The target was arsenate reductase from a Rhodospirillaceae bacterium, possibly a single domain of it: MIYMYGLKNCDSCRKAIKWLSTESIPLMFHDFSTQGLDPKKLDGWLIKTDWNVLLNRRSMTWRKIQDLKKQDLNKARARDLMLAHFNLIKRPVFEIQKKVLIGATLDIFNMIEKLNRR

The starting binder was a nanobody, numbered here sequentially along its chain: QVQLVESGGGLVQPGGSLRLSCAASGFTLNNAFVNWYRQVPGQGLEWVTSINLFGPKEYADSVKGRFTVSRDNPKSTVSLQMNSLKPEDTGVYYCMAWTVEDIDNDHWGQGTQVTVSS

Backbone model:
Amino acid sequence: MIYMYGLKNCDSCRKAIKWLSTESIPLMFHDFSTQGLDPKKLDGWLIKTDWNVLLNRRSMTWRKIQDLKKQDLNKARARDLMLAHFNLIKRPVFEIQKKVLIGATLDIFNMIEKLNRR
Amino acid sequence: QVQLVESGGGLVQPGGSLRLSCAASGFTLNNAFVNWYRQVPGQGLEWVTSINLFGPKEYADSVKGRFTVSRDNPKSTVSLQMNSLKPEDTGVYYCMAWTVEDIDNDHWGQGTQVTVSS
Repeated sequence: MIYMYGLKNCDSCRKAIKWLSTESIPLMFHDFSTQGLDPKKLDGWLIKTDWNVLLNRRSMTWRKIQDLKKQDLNKARARDLMLAHFNLIKRPVFEIQKKVLIGATLDIFNMIEKLNRR
Repeated sequence: QVQLVESGGGLVQPGGSLRLSCAASGFTLNNAFVNWYRQVPGQGLEWVTSINLFGPKEYADSVKGRFTVSRDNPKSTVSLQMNSLKPEDTGVYYCMAWTVEDIDNDHWGQGTQVTVSS
């Protein structure tokens, strides 16, 4: 089972959805804006990947956060920011066979394809 | 033209059951993400359940184990079986669908009223 977490209106998420459809791969898609973000799910990702990798510093949401709140970040502070503002989570986040993969790059798609064939 | 029509709502006592139906026309369900939302009095629109690309299903925690979503592709319908209903389930239930080919266009039904009351 492949789970994808993100936003329907995000270009990377759209790219992934279209690729999965072309490959006829079943997908469980979770949209943060309509279905919310479970703190336990985010905590699980933070165990399997570094918070620096997961944090999206390229979003408009990131640019709107006060500079003081962005200084001296650690895992706990980044977690609190991502729970308050799901746009700060890089998208898409894939869960496949207990692995967490982030992004819609060719390398990620190749890994999904290999794992899905097992 | 894509159309969605819900039916099956009504008044039921706590602990009772209802089966909602969403009849779709103008697209094939195998390329669609189909969702149920509800408008609960005093609260905003709440996601209830989804049938995702090529069949995987997901449920909100508040309805897991009580609600079952299913799809009948030959009849172009999606059904929501609601068991062990609670007063908190009262609201207007909407089906919504979108397709991989037309991601930007959400198609909504008119809604069907569910009232759970003694």

The site centred on the target's Leu27–His30 strand and a helix carrying Arg14, Ile17, Lys18 and Ser21. The nanobody's CDR2 lay along the strand, Phe33 of CDR1 met its hydrophobic side chains, and CDR3 covered the helix and the target's loop residue Lys8. Every structure and outcome here was computed, and none was checked by experiment. Each step was compared with the reference, the best design up to that point.

## Step 1: position 31

Glycine in place of Asn31 in CDR1 was predicted to be tolerated. Neither residue made steady contact with the target, which probably explains the indifference, although the binder's Val100 lost touch with target Ile17. The starting design remained the reference.

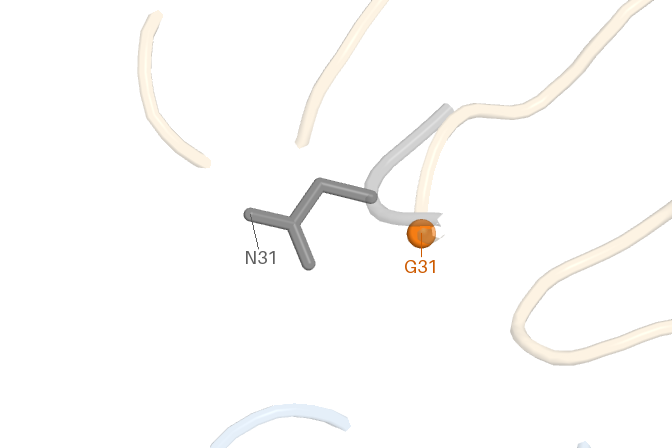
Glycine in place of Asn31, with no target residue near enough to draw; close-ups show old side chains in gray, new ones in orange and target residues in blue. Here and below, any dashes link polar atoms that lie close in one sampled model; the description keeps to bonds found in a majority of the models.

## Step 2: position 52

Aspartate in place of Asn52 in CDR2 was predicted to destabilize the complex. The asparagine had rested on target Met28 and hydrogen-bonded to the backbone of Phe29. The variant could not be placed reliably, but aspartate lacks the amide's donor group, and a charge against this strand was plausibly costly. The edit was dropped.

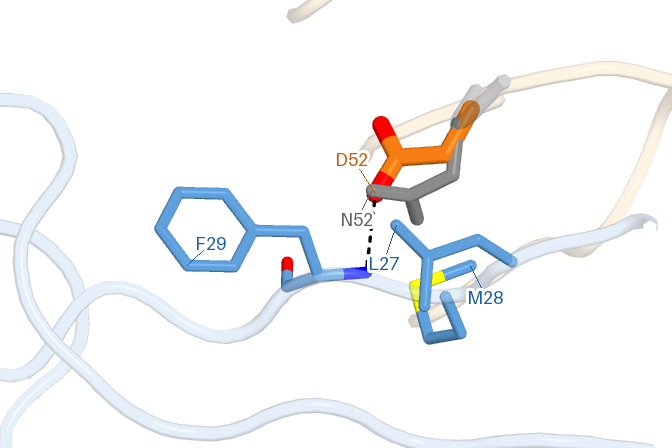
Aspartate in place of Asn52, with target Leu27, Met28 and Phe29.

## Step 3: positions 33 and 98

Tyrosine in place of Phe33, together with leucine in place of Trp98 in CDR3, was predicted to be severely damaging. Phe33 had touched the target's Ile17, Leu27 and Phe29, and Trp98 its Lys8 and Phe29. No dependable binding mode emerged. Either a hydroxyl in a hydrophobic patch or the loss of the broad indole could have been responsible, and neither edit was kept.

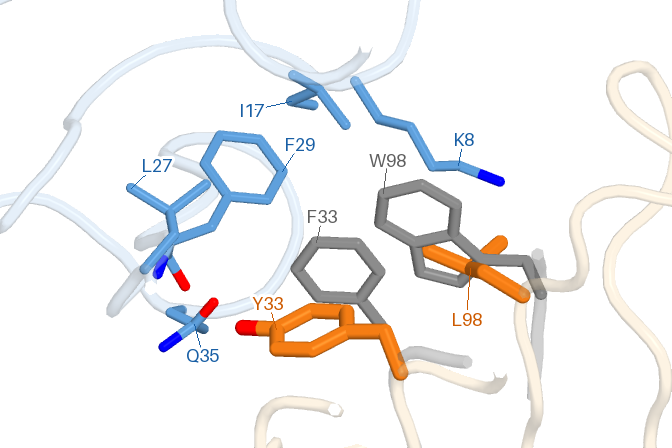
Tyrosine in place of Phe33 and leucine in place of Trp98, overlaid on the earlier pose, with target Lys8, Ile17, Leu27, Phe29 and Gln35.

## Step 4: position 53

Tryptophan in place of Leu53 in CDR2 was predicted to destabilize the complex greatly. The leucine had sat against target Ser21 while its main chain hydrogen-bonded to that of Leu27. The variant's orientation was uncertain; perhaps an indole was too large to fit between helix and strand while preserving that pairing. Leucine stayed.

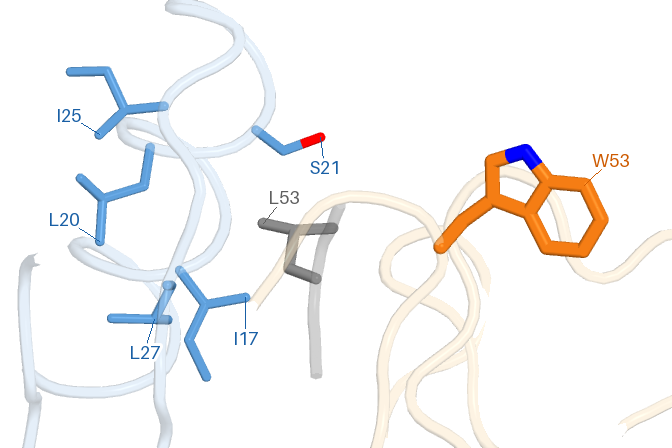
Tryptophan in place of Leu53, overlaid on the earlier pose, with target Ile17, Leu20, Ser21, Ile25 and Leu27.

## Step 5: position 33

With serine in place of Phe33, the prediction was for a less stable complex. The model offered no trustworthy arrangement, but a small polar side chain could hardly have covered the target's Ile17, Leu27 and Phe29 as the ring had. The reference was unchanged.

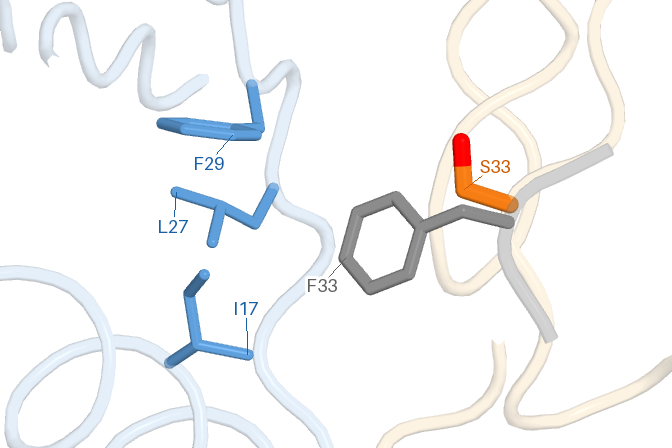
Serine in place of Phe33, with target Ile17, Leu27 and Phe29.

## Step 6: positions 98 and 103

Asparagine in place of Trp98 and tyrosine in place of Ile103, both in CDR3, were together predicted to be highly damaging. Ile103 had lain against the target's Lys8, Arg14 and Lys18, whose long side chains offer hydrocarbon surface, and its backbone had bonded to Lys8. The variant had no well-defined placement. Both edits that removed Trp98 had now accompanied large losses, but neither had been tested alone. The pair was discarded.

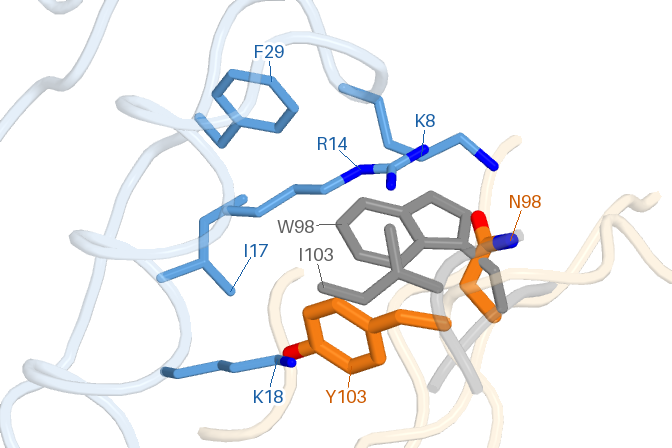
Tyrosine in place of Ile103 and asparagine in place of Trp98, overlaid on the earlier pose, with target Lys8, Arg14, Ile17, Lys18 and Phe29.

## Step 7: position 56

Valine in place of Pro56 in CDR2 was predicted to stabilize the complex greatly. Proline had contacted the target's Met1, Pro26, Leu27 and Met28; valine kept Met1 and Met28 and reached Tyr3. In the binder's framework, Tyr37 gained a hydrogen bond to target Thr34, and Ser50 one to Gln35. The binder's Asn52 switched its bond from the target backbone at Phe29 to Leu27, while Phe33 lost target Ile17 and Phe29.

Removing proline's ring may have let the loop settle differently while retaining a hydrophobic side chain. This variant became the reference.

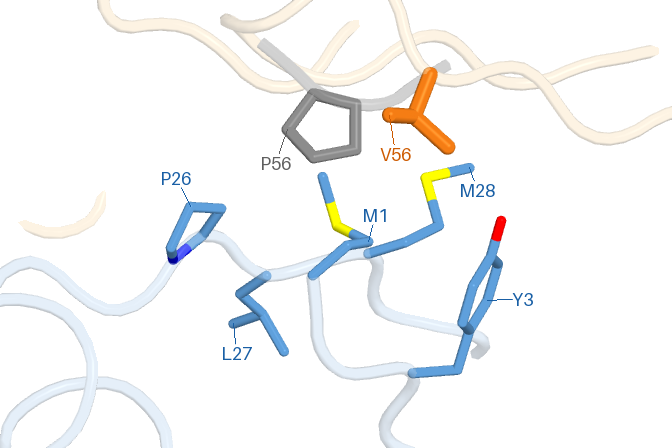
Valine in place of Pro56, with target Met1, Tyr3, Pro26, Leu27 and Met28.

## Step 8: position 52

Glycine in place of Asn52 was predicted to be advantageous. The side-chain bond to target Leu27 disappeared, and glycine only grazed Leu27 and Met28. However, the binder's Phe33 now met target Met28 and Phe29, and Ser50 also reached Met28, while Phe54 lost target Met1 and Ile103 lost Ile17. Room for neighbours to pack was apparently worth more than the hydrogen bond, room that aspartate would not have provided. The edit was carried forward.

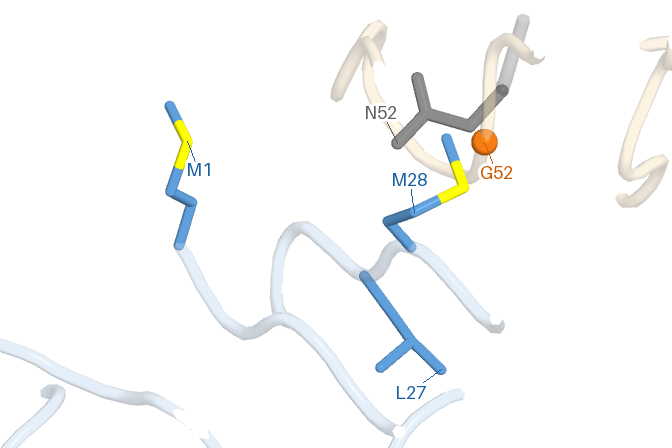
Glycine in place of Asn52, with target Met1, Leu27 and Met28.

## Step 9: positions 56 and 106

Glycine in place of Val56, combined with asparagine in place of Asp106 in CDR3, was predicted to be damaging. In the current reference, valine lay against the target's Met1, Tyr3, Pro26, Leu27 and Met28, a patch that glycine scarcely reached. At 106, a salt bridge to target Lys8 became a hydrogen bond, and the binder's Trp47 lost target His30. This step alone could not apportion the loss, and the reference stood.

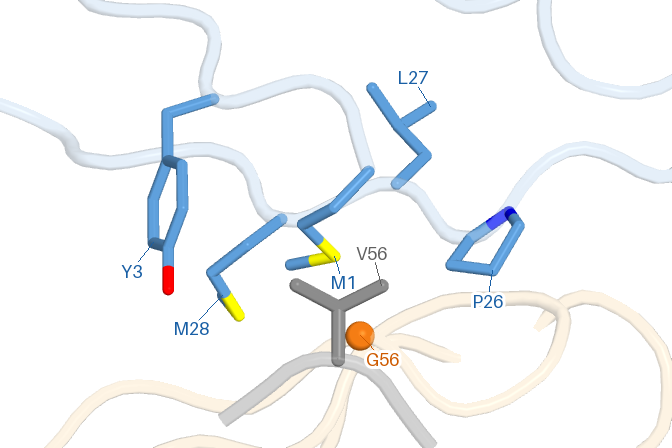
Glycine in place of Val56, with target Met1, Tyr3, Pro26, Leu27 and Met28.

## Step 10: position 56

On its own, glycine in place of Val56 was predicted to destabilize the complex. The same packing faded, and the backbone of binder Lys57 lost its hydrogen bond to target Tyr3. This edit was thus sufficient for a loss without the change at 106. The position seemed to need hydrophobic bulk as well as freedom from proline's constraint, and valine was retained.

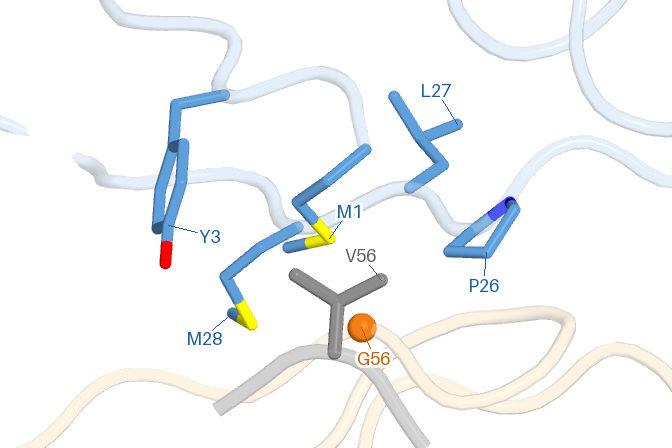
Glycine alone in place of Val56, with target Met1, Tyr3, Pro26, Leu27 and Met28.

## Step 11: position 104

Threonine in place of Asp104 in CDR3 was predicted to be tolerated. A salt bridge to target Arg14 gave way to glancing contact with Lys8, Asn9 and Arg14. The binder's Ile103 replaced Val100 against target Ile17, and the Lys57 bond to target Tyr3 was lost. The salt bridge evidently added little, as is common for ion pairs exposed to water. The edit was not adopted.

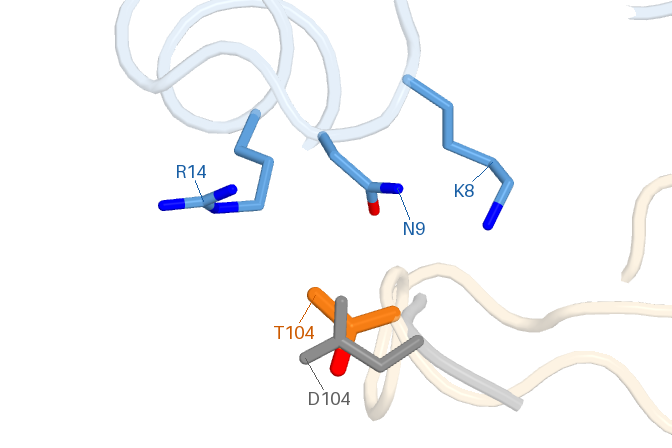
Threonine in place of Asp104, with target Lys8, Asn9 and Arg14.

## Step 12: position 53

For valine in place of Leu53, the predicted damage was large. Leucine had packed against target Ser21 and Leu27 and paired with the Leu27 backbone. Valine held no lasting contact, and binder Phe33 lost target Met28. With both a larger and a shorter, beta-branched residue faring badly, the site appeared to favor leucine's particular size and shape, so it stayed.

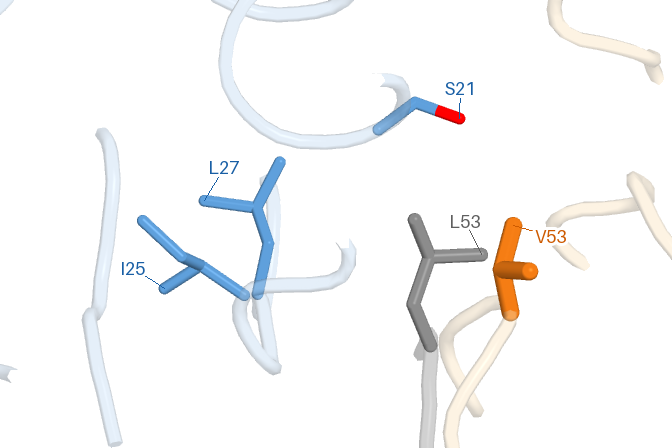
Valine in place of Leu53, with target Ser21, Ile25 and Leu27.

## Step 13: positions 54 and 106

Glycine in place of Phe54 in CDR2, along with asparagine in place of Asp106, was predicted to stabilize the complex. The ring had covered the target's Ser24, Ile25 and Pro26, whereas glycine merely brushed Pro26. Asn106 again hydrogen-bonded to target Lys8 instead of forming a salt bridge. These contacts did not explain the gain. Glycine may have eased the CDR2 turn, but neither edit could be credited separately. Both entered the reference.

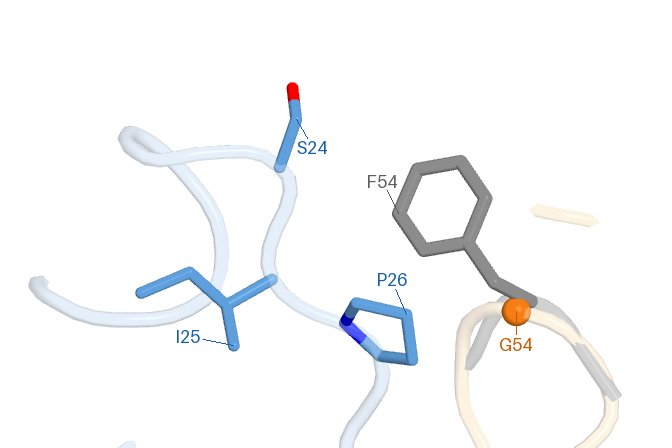
Glycine in place of Phe54, with target Ser24, Ile25 and Pro26.

## Step 14: position 54

Aspartate in place of Gly54 was predicted to be damaging. It made fuller contact with target Pro26, but a proline ring offers a carboxylate no hydrogen-bond partner. That mismatch, or the loss of glycine's backbone freedom, may have been the cost. Glycine was kept.

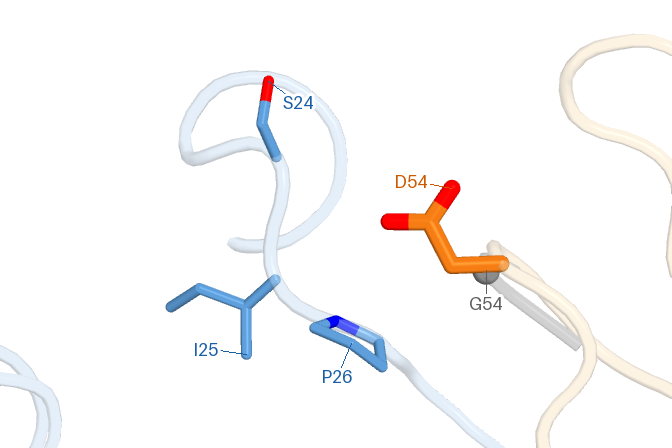
Aspartate in place of Gly54, with target Ser24, Ile25 and Pro26.

## Step 15: position 58

Methionine in place of Glu58 in CDR2 was predicted to destabilize the complex severely. Glutamate had packed against target Met28 and His30 and hydrogen-bonded to His30 and Gln35. Methionine preserved the packing and added Tyr3, but lost those bonds, and binder Lys57 lost its bond to Tyr3. Extra nonpolar contact seemed a poor substitute for this polar network, and the edit was rejected.

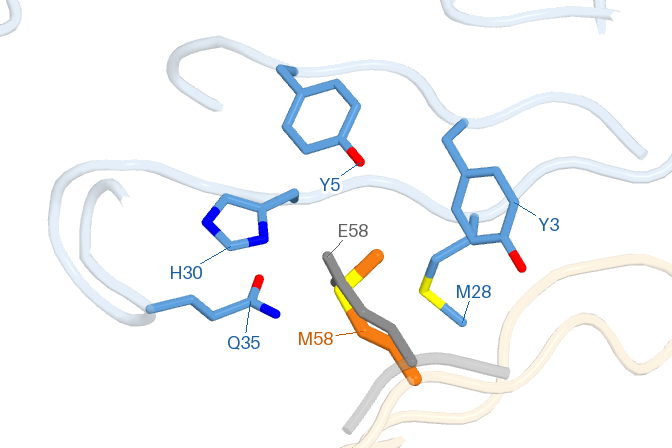
Methionine in place of Glu58, with target Tyr3, Tyr5, Met28, His30 and Gln35.

## Step 16: position 100

Asparagine in place of Val100 in CDR3 was predicted to be strongly damaging. Valine had rested on the target helix at Ile17, Lys18 and Ser21. The variant could not be positioned with confidence, but a polar amide was probably ill suited to covering Ile17 and the stem of Lys18. The reference stood.

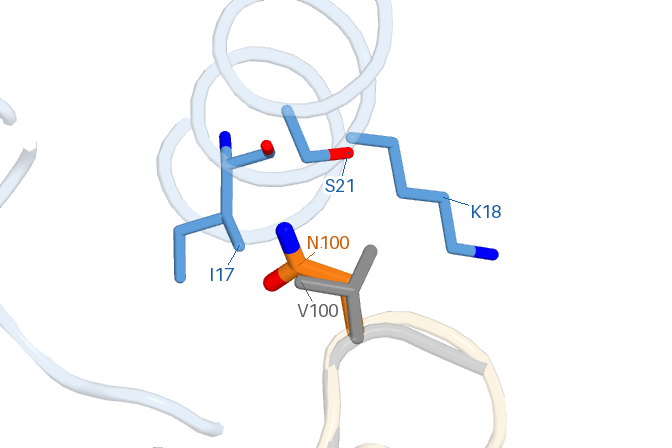
Asparagine in place of Val100, overlaid on the earlier pose, with target Ile17, Lys18 and Ser21.

## The resulting design

The best design overall came from step 13 and carried Gly52, Gly54, Val56 and Asn106. Its interface was confidently modelled and predicted to be far more favorable than the starting one.

Its sequence was: QVQLVESGGGLVQPGGSLRLSCAASGFTLNNAFVNWYRQVPGQGLEWVTSIGLGGVKEYADSVKGRFTVSRDNPKSTVSLQMNSLKPEDTGVYYCMAWTVEDIDNNHWGQGTQVTVSS

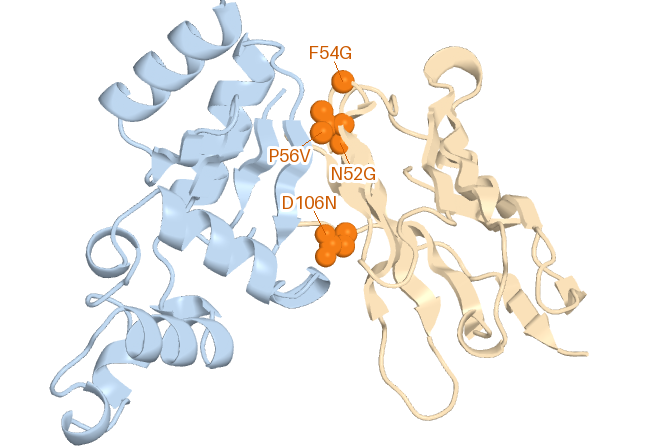
The whole final complex, with the target in pale blue, the binder in pale orange and side chains that differ from the start as orange spheres.

The predictions favored a close fit along the target's Leu27–His30 strand. On the binder, that meant leucine at 53 pairing with the strand's backbone, an aromatic ring at 33 over its hydrophobic residues, valine at 56 against target Met1, Tyr3 and Met28, and glutamate at 58 bonding to target His30 and Gln35. Against the helix they favored a compact hydrophobic residue at 100. Trp98 and Ile103 looked worth preserving, although they were changed only in paired edits.

Glycine suited binder position 52 and, less certainly, 54, while the Asn31 side chain and the charges at 104 and 106 appeared dispensable. The predictions argued against aspartate at 52 or 54, proline or glycine at 56, resizing Leu53, putting small polar residues at 33 or 100, and trading the hydrogen bonds of Glu58 for hydrophobic contact.